Nanobody substitutions against a clostridial HPr domain-containing protein

The target is an HPr domain-containing protein from Clostridia.

Target sequence: MEHKFITFQNTQQIIQFVNMVNKLDFDVDAKYGSRVVDAKSILGVISLASYKTIEVIFHSDADCNPQINKIFDLAS

Starting nanobody, numbered sequentially along the chain: DVQLVESGGGLVQPGGSLRLSCAASESISSMKLMAWYRQGPGEQRELVAVILSSGMTLYADSVKGRFTISRDNAKNMVYLLMSNLRPEDTAVYYCNRDNRPPWGQGTQVTVSS

Here is the predicted structure of the unmutated complex.
């Protein structure tokens, strides 16, 4: 299980993020405070996008997954 | 529980246009989101365009300015108008609610000279 943080600069980054997450074979959650949504859901991620920084939880067995790192290169 | 049937695909030359249609078995007016996805040869399915119940539209960078998503709630139809098509747009196109099974058969779009 791996935790990362992301700040979306625009709605285009939301689409890119959801596209990349949907390619993952494991569950991914997006979280802000007590709000948790499925990160594979466009509506779910949009509902959190108004917050400055959200937590992303990758339910992967691997500690360092290259697919996860590629996703976060988009946000930098 | 919702059946979605895609149509309107075909063979077209680069620079051409097509309009894809998505027929829903239930009222789309109650659906917060409808979207088009595509899957190219050897590729995973990717999101192309989104329309929210509010009327807001969102597009992948690769199609922004060329594709237009729309819907007709009275006819339970969602459309994708594709303009200035490129070979890289070649794919099977699917409509869906929010990446939720079941998926339809899709409609093949082939852009080739």
């Amino acid at each position: 299980m791996e935790h990362k943080f992301i700040t979306f600069q625009n709605t285009q980054q939301i689409i890119q993020f959801v596209n990349m997450v949907n390619k993952l074979d494991f569950d991914v959650d997006a979280k802000y405070g007590s709000r948790v949504v499925d990160a594979k859901s466009i509506l779910g991620v949009i509902s959190l996008a108004s917050y400055k920084t959200i937590e992303v939880i990758f339910h992967s067995d691997a500690d360092c997954n290259p697919q996860i790192n590629k996703i976060f290169d988009l946000a930098s | 529980d919702v059946q979605l049937v895609e149509s309107g695909g075909g063979l077209v030359q680069p620079g051409g246009s097509l309009r894809l249609s998505c027929a829903a078995s239930e009222s789309i007016s109650s659906m917060k989101l409808m979207a088009w996805y595509r899957q190219g040869p050897g590729e995973q399915r990717e999101l192309v365009a989104v329309i929210l119940s509010s009327g807001m539209t969102l597009y992948a960078d690769s199609v922004k300015g060329r594709f237009t998503i729309s819907r007709d709630n009275a006819k339970n139809m969602v459309y994708l108008l594709m303009s200035n098509l490129r070979p890289e747009d070649t794919a099977v196109y699917y409509c869906n609610r929010d990446n939720r099974p079941p998926w339809g058969q899709g409609t093949q779009v082939t852009v080739s000279s």

All structures and changes in binding described here come from computation, with nothing measured.

The first mutant carries L58→Y in the binder's CDR2, and what this does, basically, is boost predicted binding. Leucine lies against target T11 and I15. Tyrosine keeps both and also reaches target I46, so the larger ring plausibly covers more of this hydrophobic patch. Elsewhere, binder K64 settles against target Q12, while hydrogen bonds from binder Y59 and D61 to Q12, and from binder Q44 to the backbone of target K23, are lost. This mutant becomes the template for further substitutions.

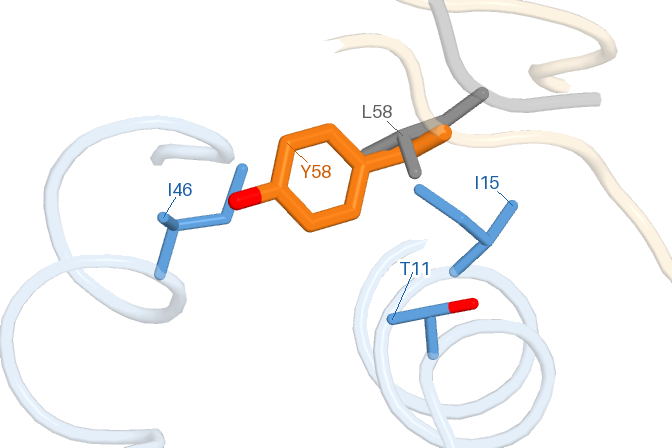
L58→Y beside target T11, I15 and I46, with the old side chain gray, the new one orange and target residues blue. Each close-up shows one of several predicted models, with close polar atoms joined by dashes; only those that persist from model to model count as bonds in the text.

S54→N, also in CDR2, is predicted to leave the binder holding the target less tightly. Neither serine nor asparagine makes a lasting contact with the target. Binder K64 no longer rests against target Q12, but nothing at position 54 itself explains the loss. The template keeps S54.

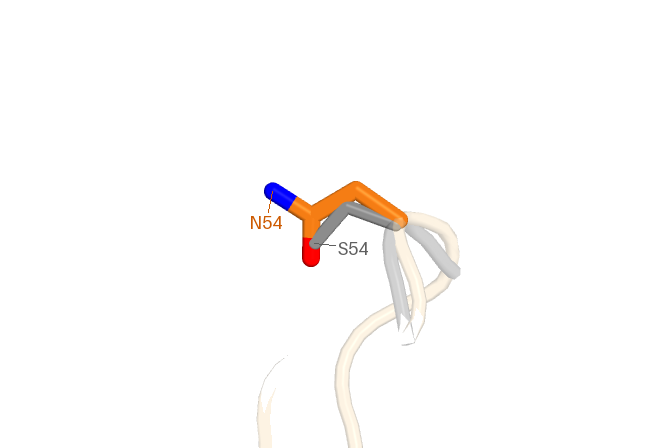
S54→N, with the old binder laid onto the new pose and no target residue near enough to draw.

For D98→Q in CDR3, the computed consequence for complex formation is a large loss. The aspartate sits against target S41 and I42, and hydrogen-bonds to S41 and to the backbone of I42 and L43. With glutamine, the binder cannot be placed reliably. A short, negatively charged side chain suits the exposed backbone NH groups at the start of a helix, and a longer, neutral one probably cannot fill that role. D98 stays.

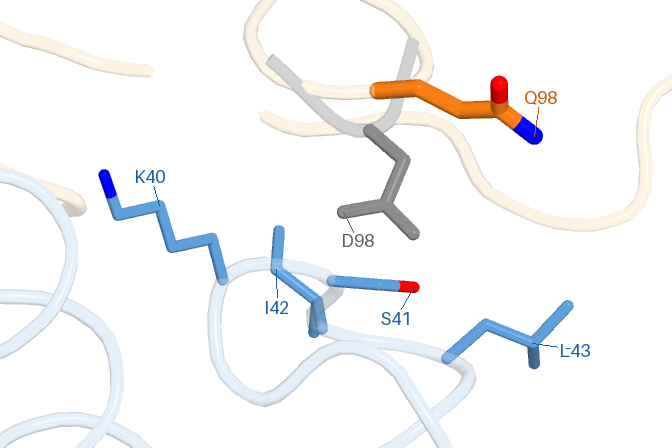
D98→Q laid onto the template's pose, with target K40, S41, I42 and L43.

The next mutant combines K32→Y in CDR1 with N99→S in CDR3, and what the pair does is sharply reduce predicted binding. In the template, K32 leans on target L43 and N99 hydrogen-bonds to target N22. The mutant gives no trustworthy model of the complex. The ring may fit poorly beside L43, or serine may fall short of N22, but the two effects cannot be separated. Neither substitution is kept.

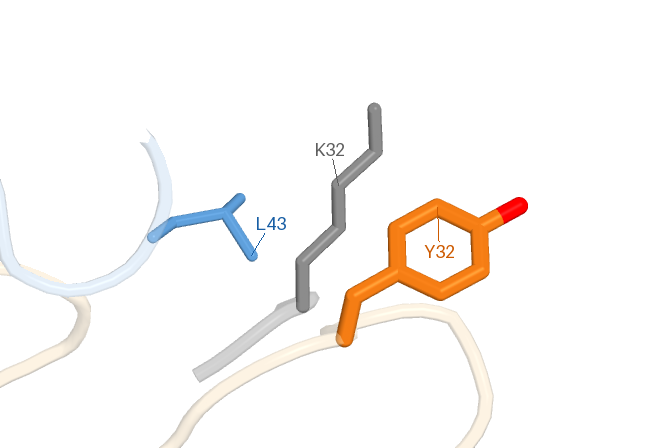
K32→Y beside target L43.

Y58→H in CDR2 is expected to leave the binder less tightly bound. Tyrosine spans target T11, I15 and I46, whereas histidine meets I15 and Q16 in a shifted pose. Binder E46 gains a salt bridge to target K23, and binder L47 moves from target I15 to N19. Binder L52 and D61 lose their respective contacts with target I46 and Q12. The smaller, more polar ring seems to cover the hydrophobic patch less well, and the template retains Y58.

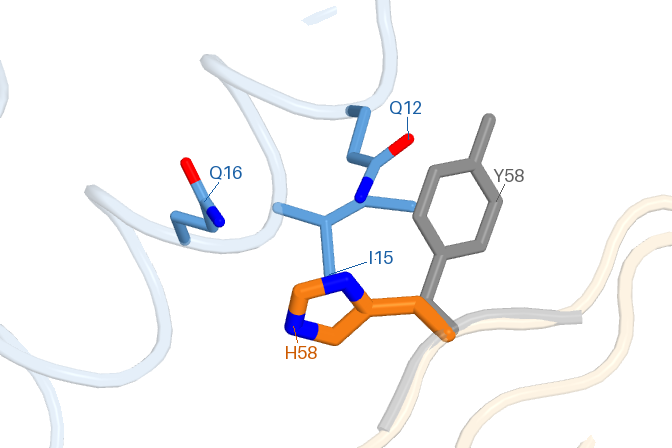
Y58→H with target Q12, I15 and Q16, the old binder laid onto the new pose.

The modelled consequence of A35→G, in CDR1, is a loss in binding. Alanine only grazes target I42, and glycine has no consistent contact at all. Removing the methyl group may leave a small gap or loosen the binder's backbone, though so faint a contact is thin evidence. A35 is retained.

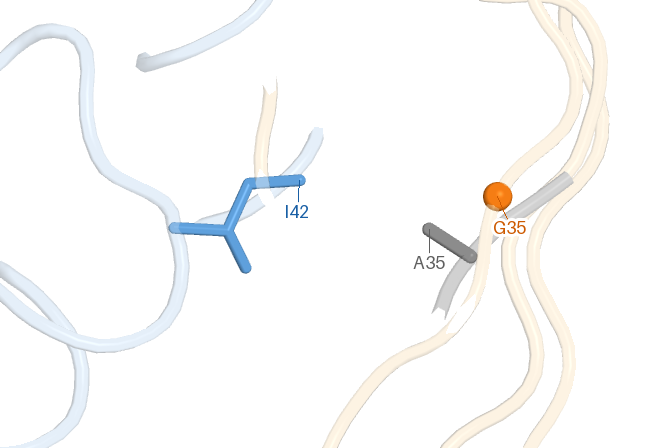
A35→G beside target I42.

What L33→I does in CDR1 is reduce predicted binding. Both side chains lie against target I42 and L43, so the contacts do not account for the difference. Isoleucine is similarly hydrophobic but branches closer to the backbone, which suggests that shape matters here. The template keeps leucine.

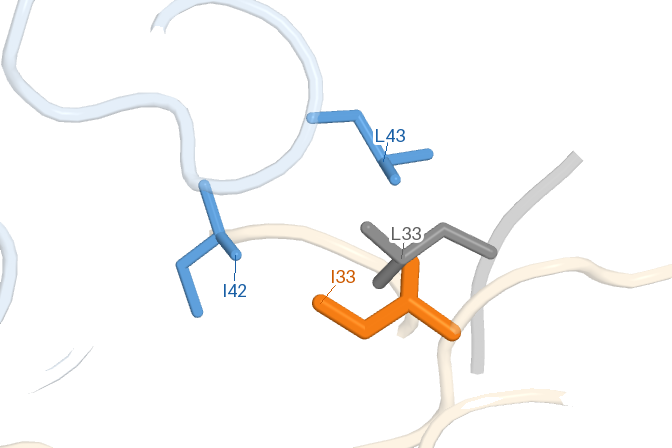
L33→I with target I42 and L43.

At the same position, L33→Y is predicted to leave the binder holding the target far less tightly. Where leucine fits against target I42 and L43, tyrosine yields no dependable binding arrangement. Its long, rigid ring and polar hydroxyl may be hard to accommodate, consistent with a site that prefers leucine's shape. L33 stays.

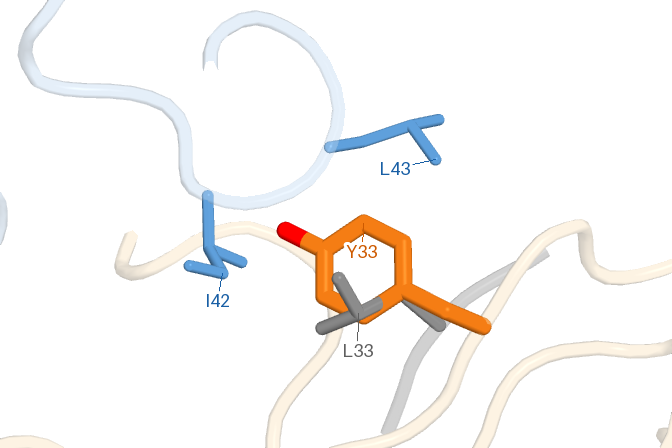
L33→Y with target I42 and L43.

For V50→D in CDR2, the computed effect on complex formation is a large loss. Valine makes a nonpolar contact with target I42, and with aspartate the binder's position becomes uncertain. The likely cost is burying a charge against a hydrophobic surface that offers nothing to replace the water around it. The template keeps V50.

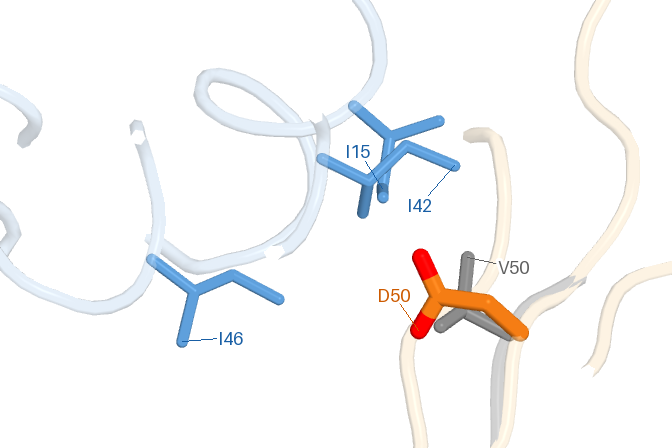
V50→D laid onto the template's pose, with target I15, I42 and I46.

N99→R and P101→R come together in CDR3, and their basic effect is to boost predicted binding. R99 preserves asparagine's hydrogen bond to target N22 and also lays its longer side chain against that residue. Position 101 has no persistent target contact as either proline or arginine. The pose shifts, bringing binder V50 against target I15 and binder M56 against target T11, while binder Q44 leaves target K23. Binder L47 now rests on target N19, but gives up its backbone hydrogen bond to N19 and its contact with I15. The closer fit at N22 may help, although neither substitution can be credited alone. Both enter the template.

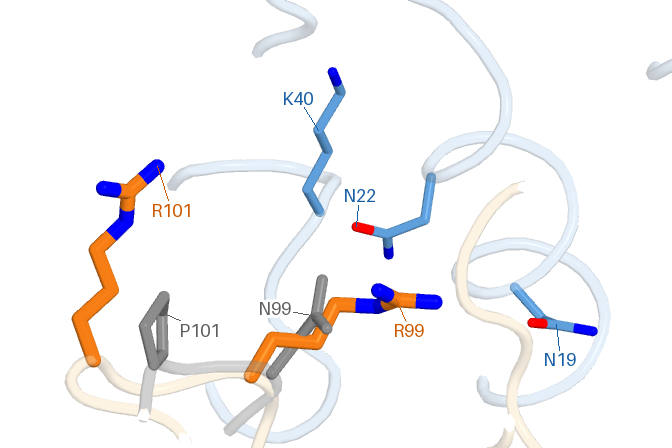
N99→R and P101→R with target N19, N22 and K40.

On this template, D98→N in CDR3 is expected to leave the binder much less tightly bound. Aspartate still hydrogen-bonds to target S41 and the backbone of I42 and L43, whereas the asparagine mutant has no reliable placement. The two side chains are almost the same size, so the result points to the carboxylate itself, with its charge and two accepting oxygens. D98 is kept.

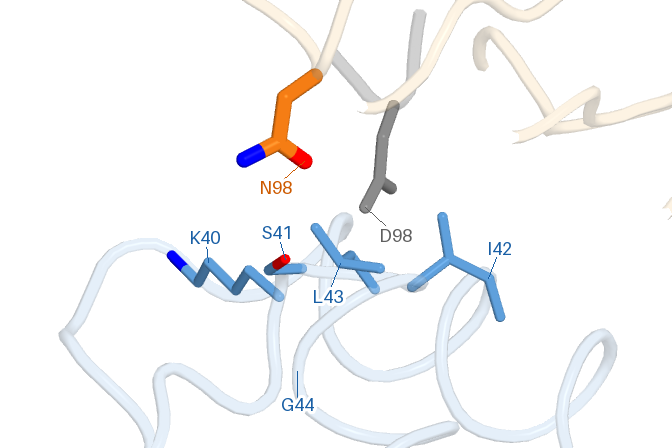
D98→N with target K40, S41, I42, L43 and G44.

The predicted consequence of D98→W for complex formation is a large loss. No convincing complex emerges, so there are no new contacts to compare. Tryptophan cannot accept hydrogen bonds from target S41 and the adjoining backbone as aspartate can, and its bulk probably crowds the site. The template is unchanged.

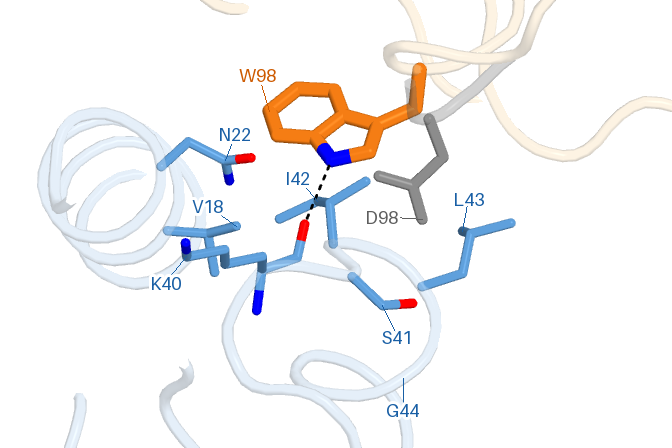
D98→W with target V18, N22 and K40 through G44.

What Y58→N does in CDR2 is greatly reduce computed binding. In the template's current pose, tyrosine lies across target Q12, I15 and Q16, and asparagine reaches only I15. Together with the leucine and histidine results, this suggests that the position benefits from a broad, mostly nonpolar surface. Y58 remains.

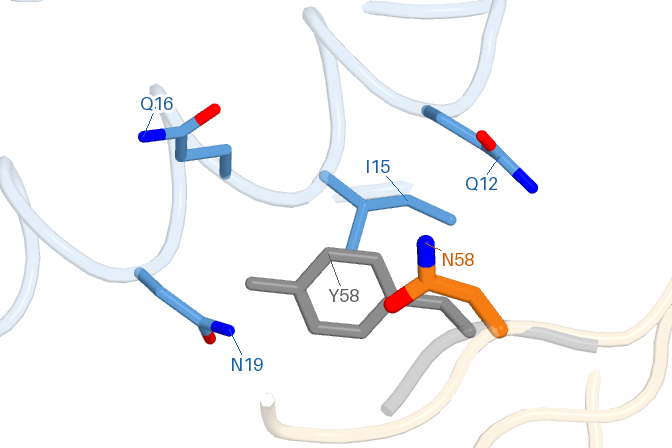
Y58→N with target Q12, I15, Q16 and N19.

D98→Y in CDR3 is modelled as leaving the binder far more weakly bound. Aspartate's hydrogen bonds to target S41, I42 and L43 give way to a complex too uncertain to interpret. Like glutamine, asparagine and tryptophan, tyrosine lacks the compact negative group that this site appears to need. The template keeps D98.

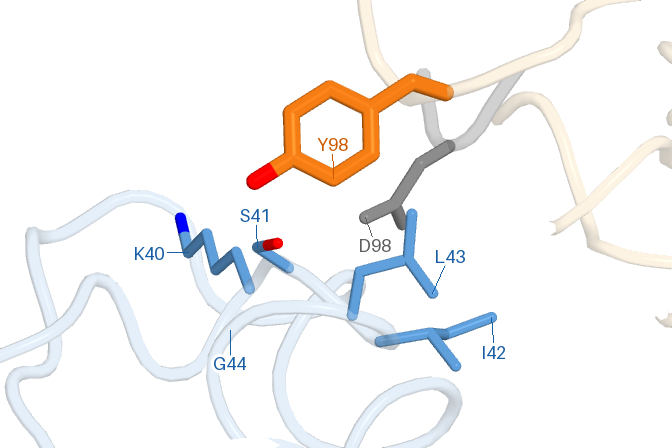
D98→Y laid onto the template's pose, with target K40 through G44.

For M56→K in CDR2, the predicted consequence for complex formation is a gain. Methionine touches target T11, while lysine makes no stable target contact. Binder L47 recovers its contacts with target I15 and I42 and its backbone hydrogen bond to N19, though it no longer lies against N19. Binder V50 leaves target I15, and binder T57 loses a backbone hydrogen bond to target Q12. The benefit may be indirect, with lysine favoring solvent and letting the framework sit better. K56 joins the template.

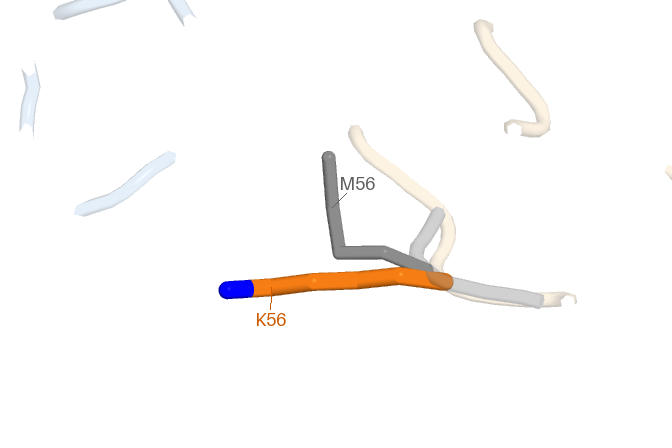
M56→K, with the old binder laid onto the new pose and no target residue near enough to draw.

What R99→W does in CDR3 is steeply reduce predicted binding. Arginine both touches target N22 and hydrogen-bonds to it. Tryptophan keeps the contact without that bond, and also rests against target K40 and bonds to its backbone. Binder Q44 gains a contact with target K23, and binder R100 a salt bridge to target D38. However, binder D98 loses its packing against target I42 and its hydrogen bond to the L43 backbone. The bulky ring probably disturbs its neighbor at a cost that the added contacts cannot repay. R99 stays.

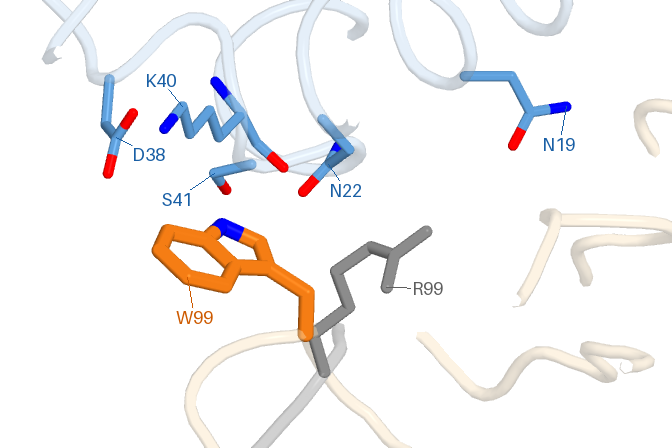
R99→W with target N19, N22, D38, K40 and S41.

The best design overall carries M56→K, L58→Y, N99→R and P101→R. It is predicted to bind far better than the starting nanobody, and its interface is modelled with confidence.

Final sequence: DVQLVESGGGLVQPGGSLRLSCAASESISSMKLMAWYRQGPGEQRELVAVILSSGKTYYADSVKGRFTISRDNAKNMVYLLMSNLRPEDTAVYYCNRDRRRPWGQGTQVTVSS

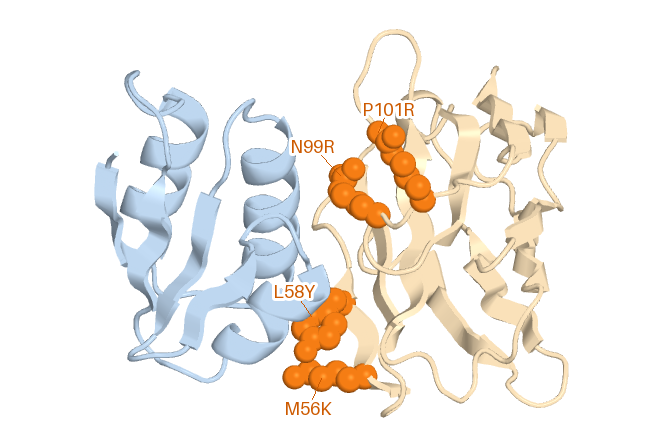
The whole final complex, with the target pale blue, the binder pale orange and side chains that differ from the start as orange spheres.

Against this target, the predictions most consistently favor aspartate at binder position 98, hydrogen-bonded to target S41 and the backbone of I42 and L43. They also favor well-fitted nonpolar cover for target I15, I42, L43 and I46. On the binder, that means leucine at 33 and tyrosine at 58, supported by L47, L52 and K32, with A35 and V50 retained nearby. Around the edge, binder D61 and K64 meet target Q12, the backbone of binder L47 bonds to target N19, and binder position 99 hydrogen-bonds to target N22. Arginine is favored at 99, though its gain appears only alongside R101, and lysine is preferred to methionine at 56.

The predictions argue against replacing binder D98, even with a close analogue, and against large aromatic rings at 33 or 99, a negative charge at 50, or smaller polar side chains at 58. They also disfavor L33→I, A35→G, S54→N and the pairing of K32→Y with N99→S. New salt bridges at the rim do not appear to make up for weakened contacts at the center.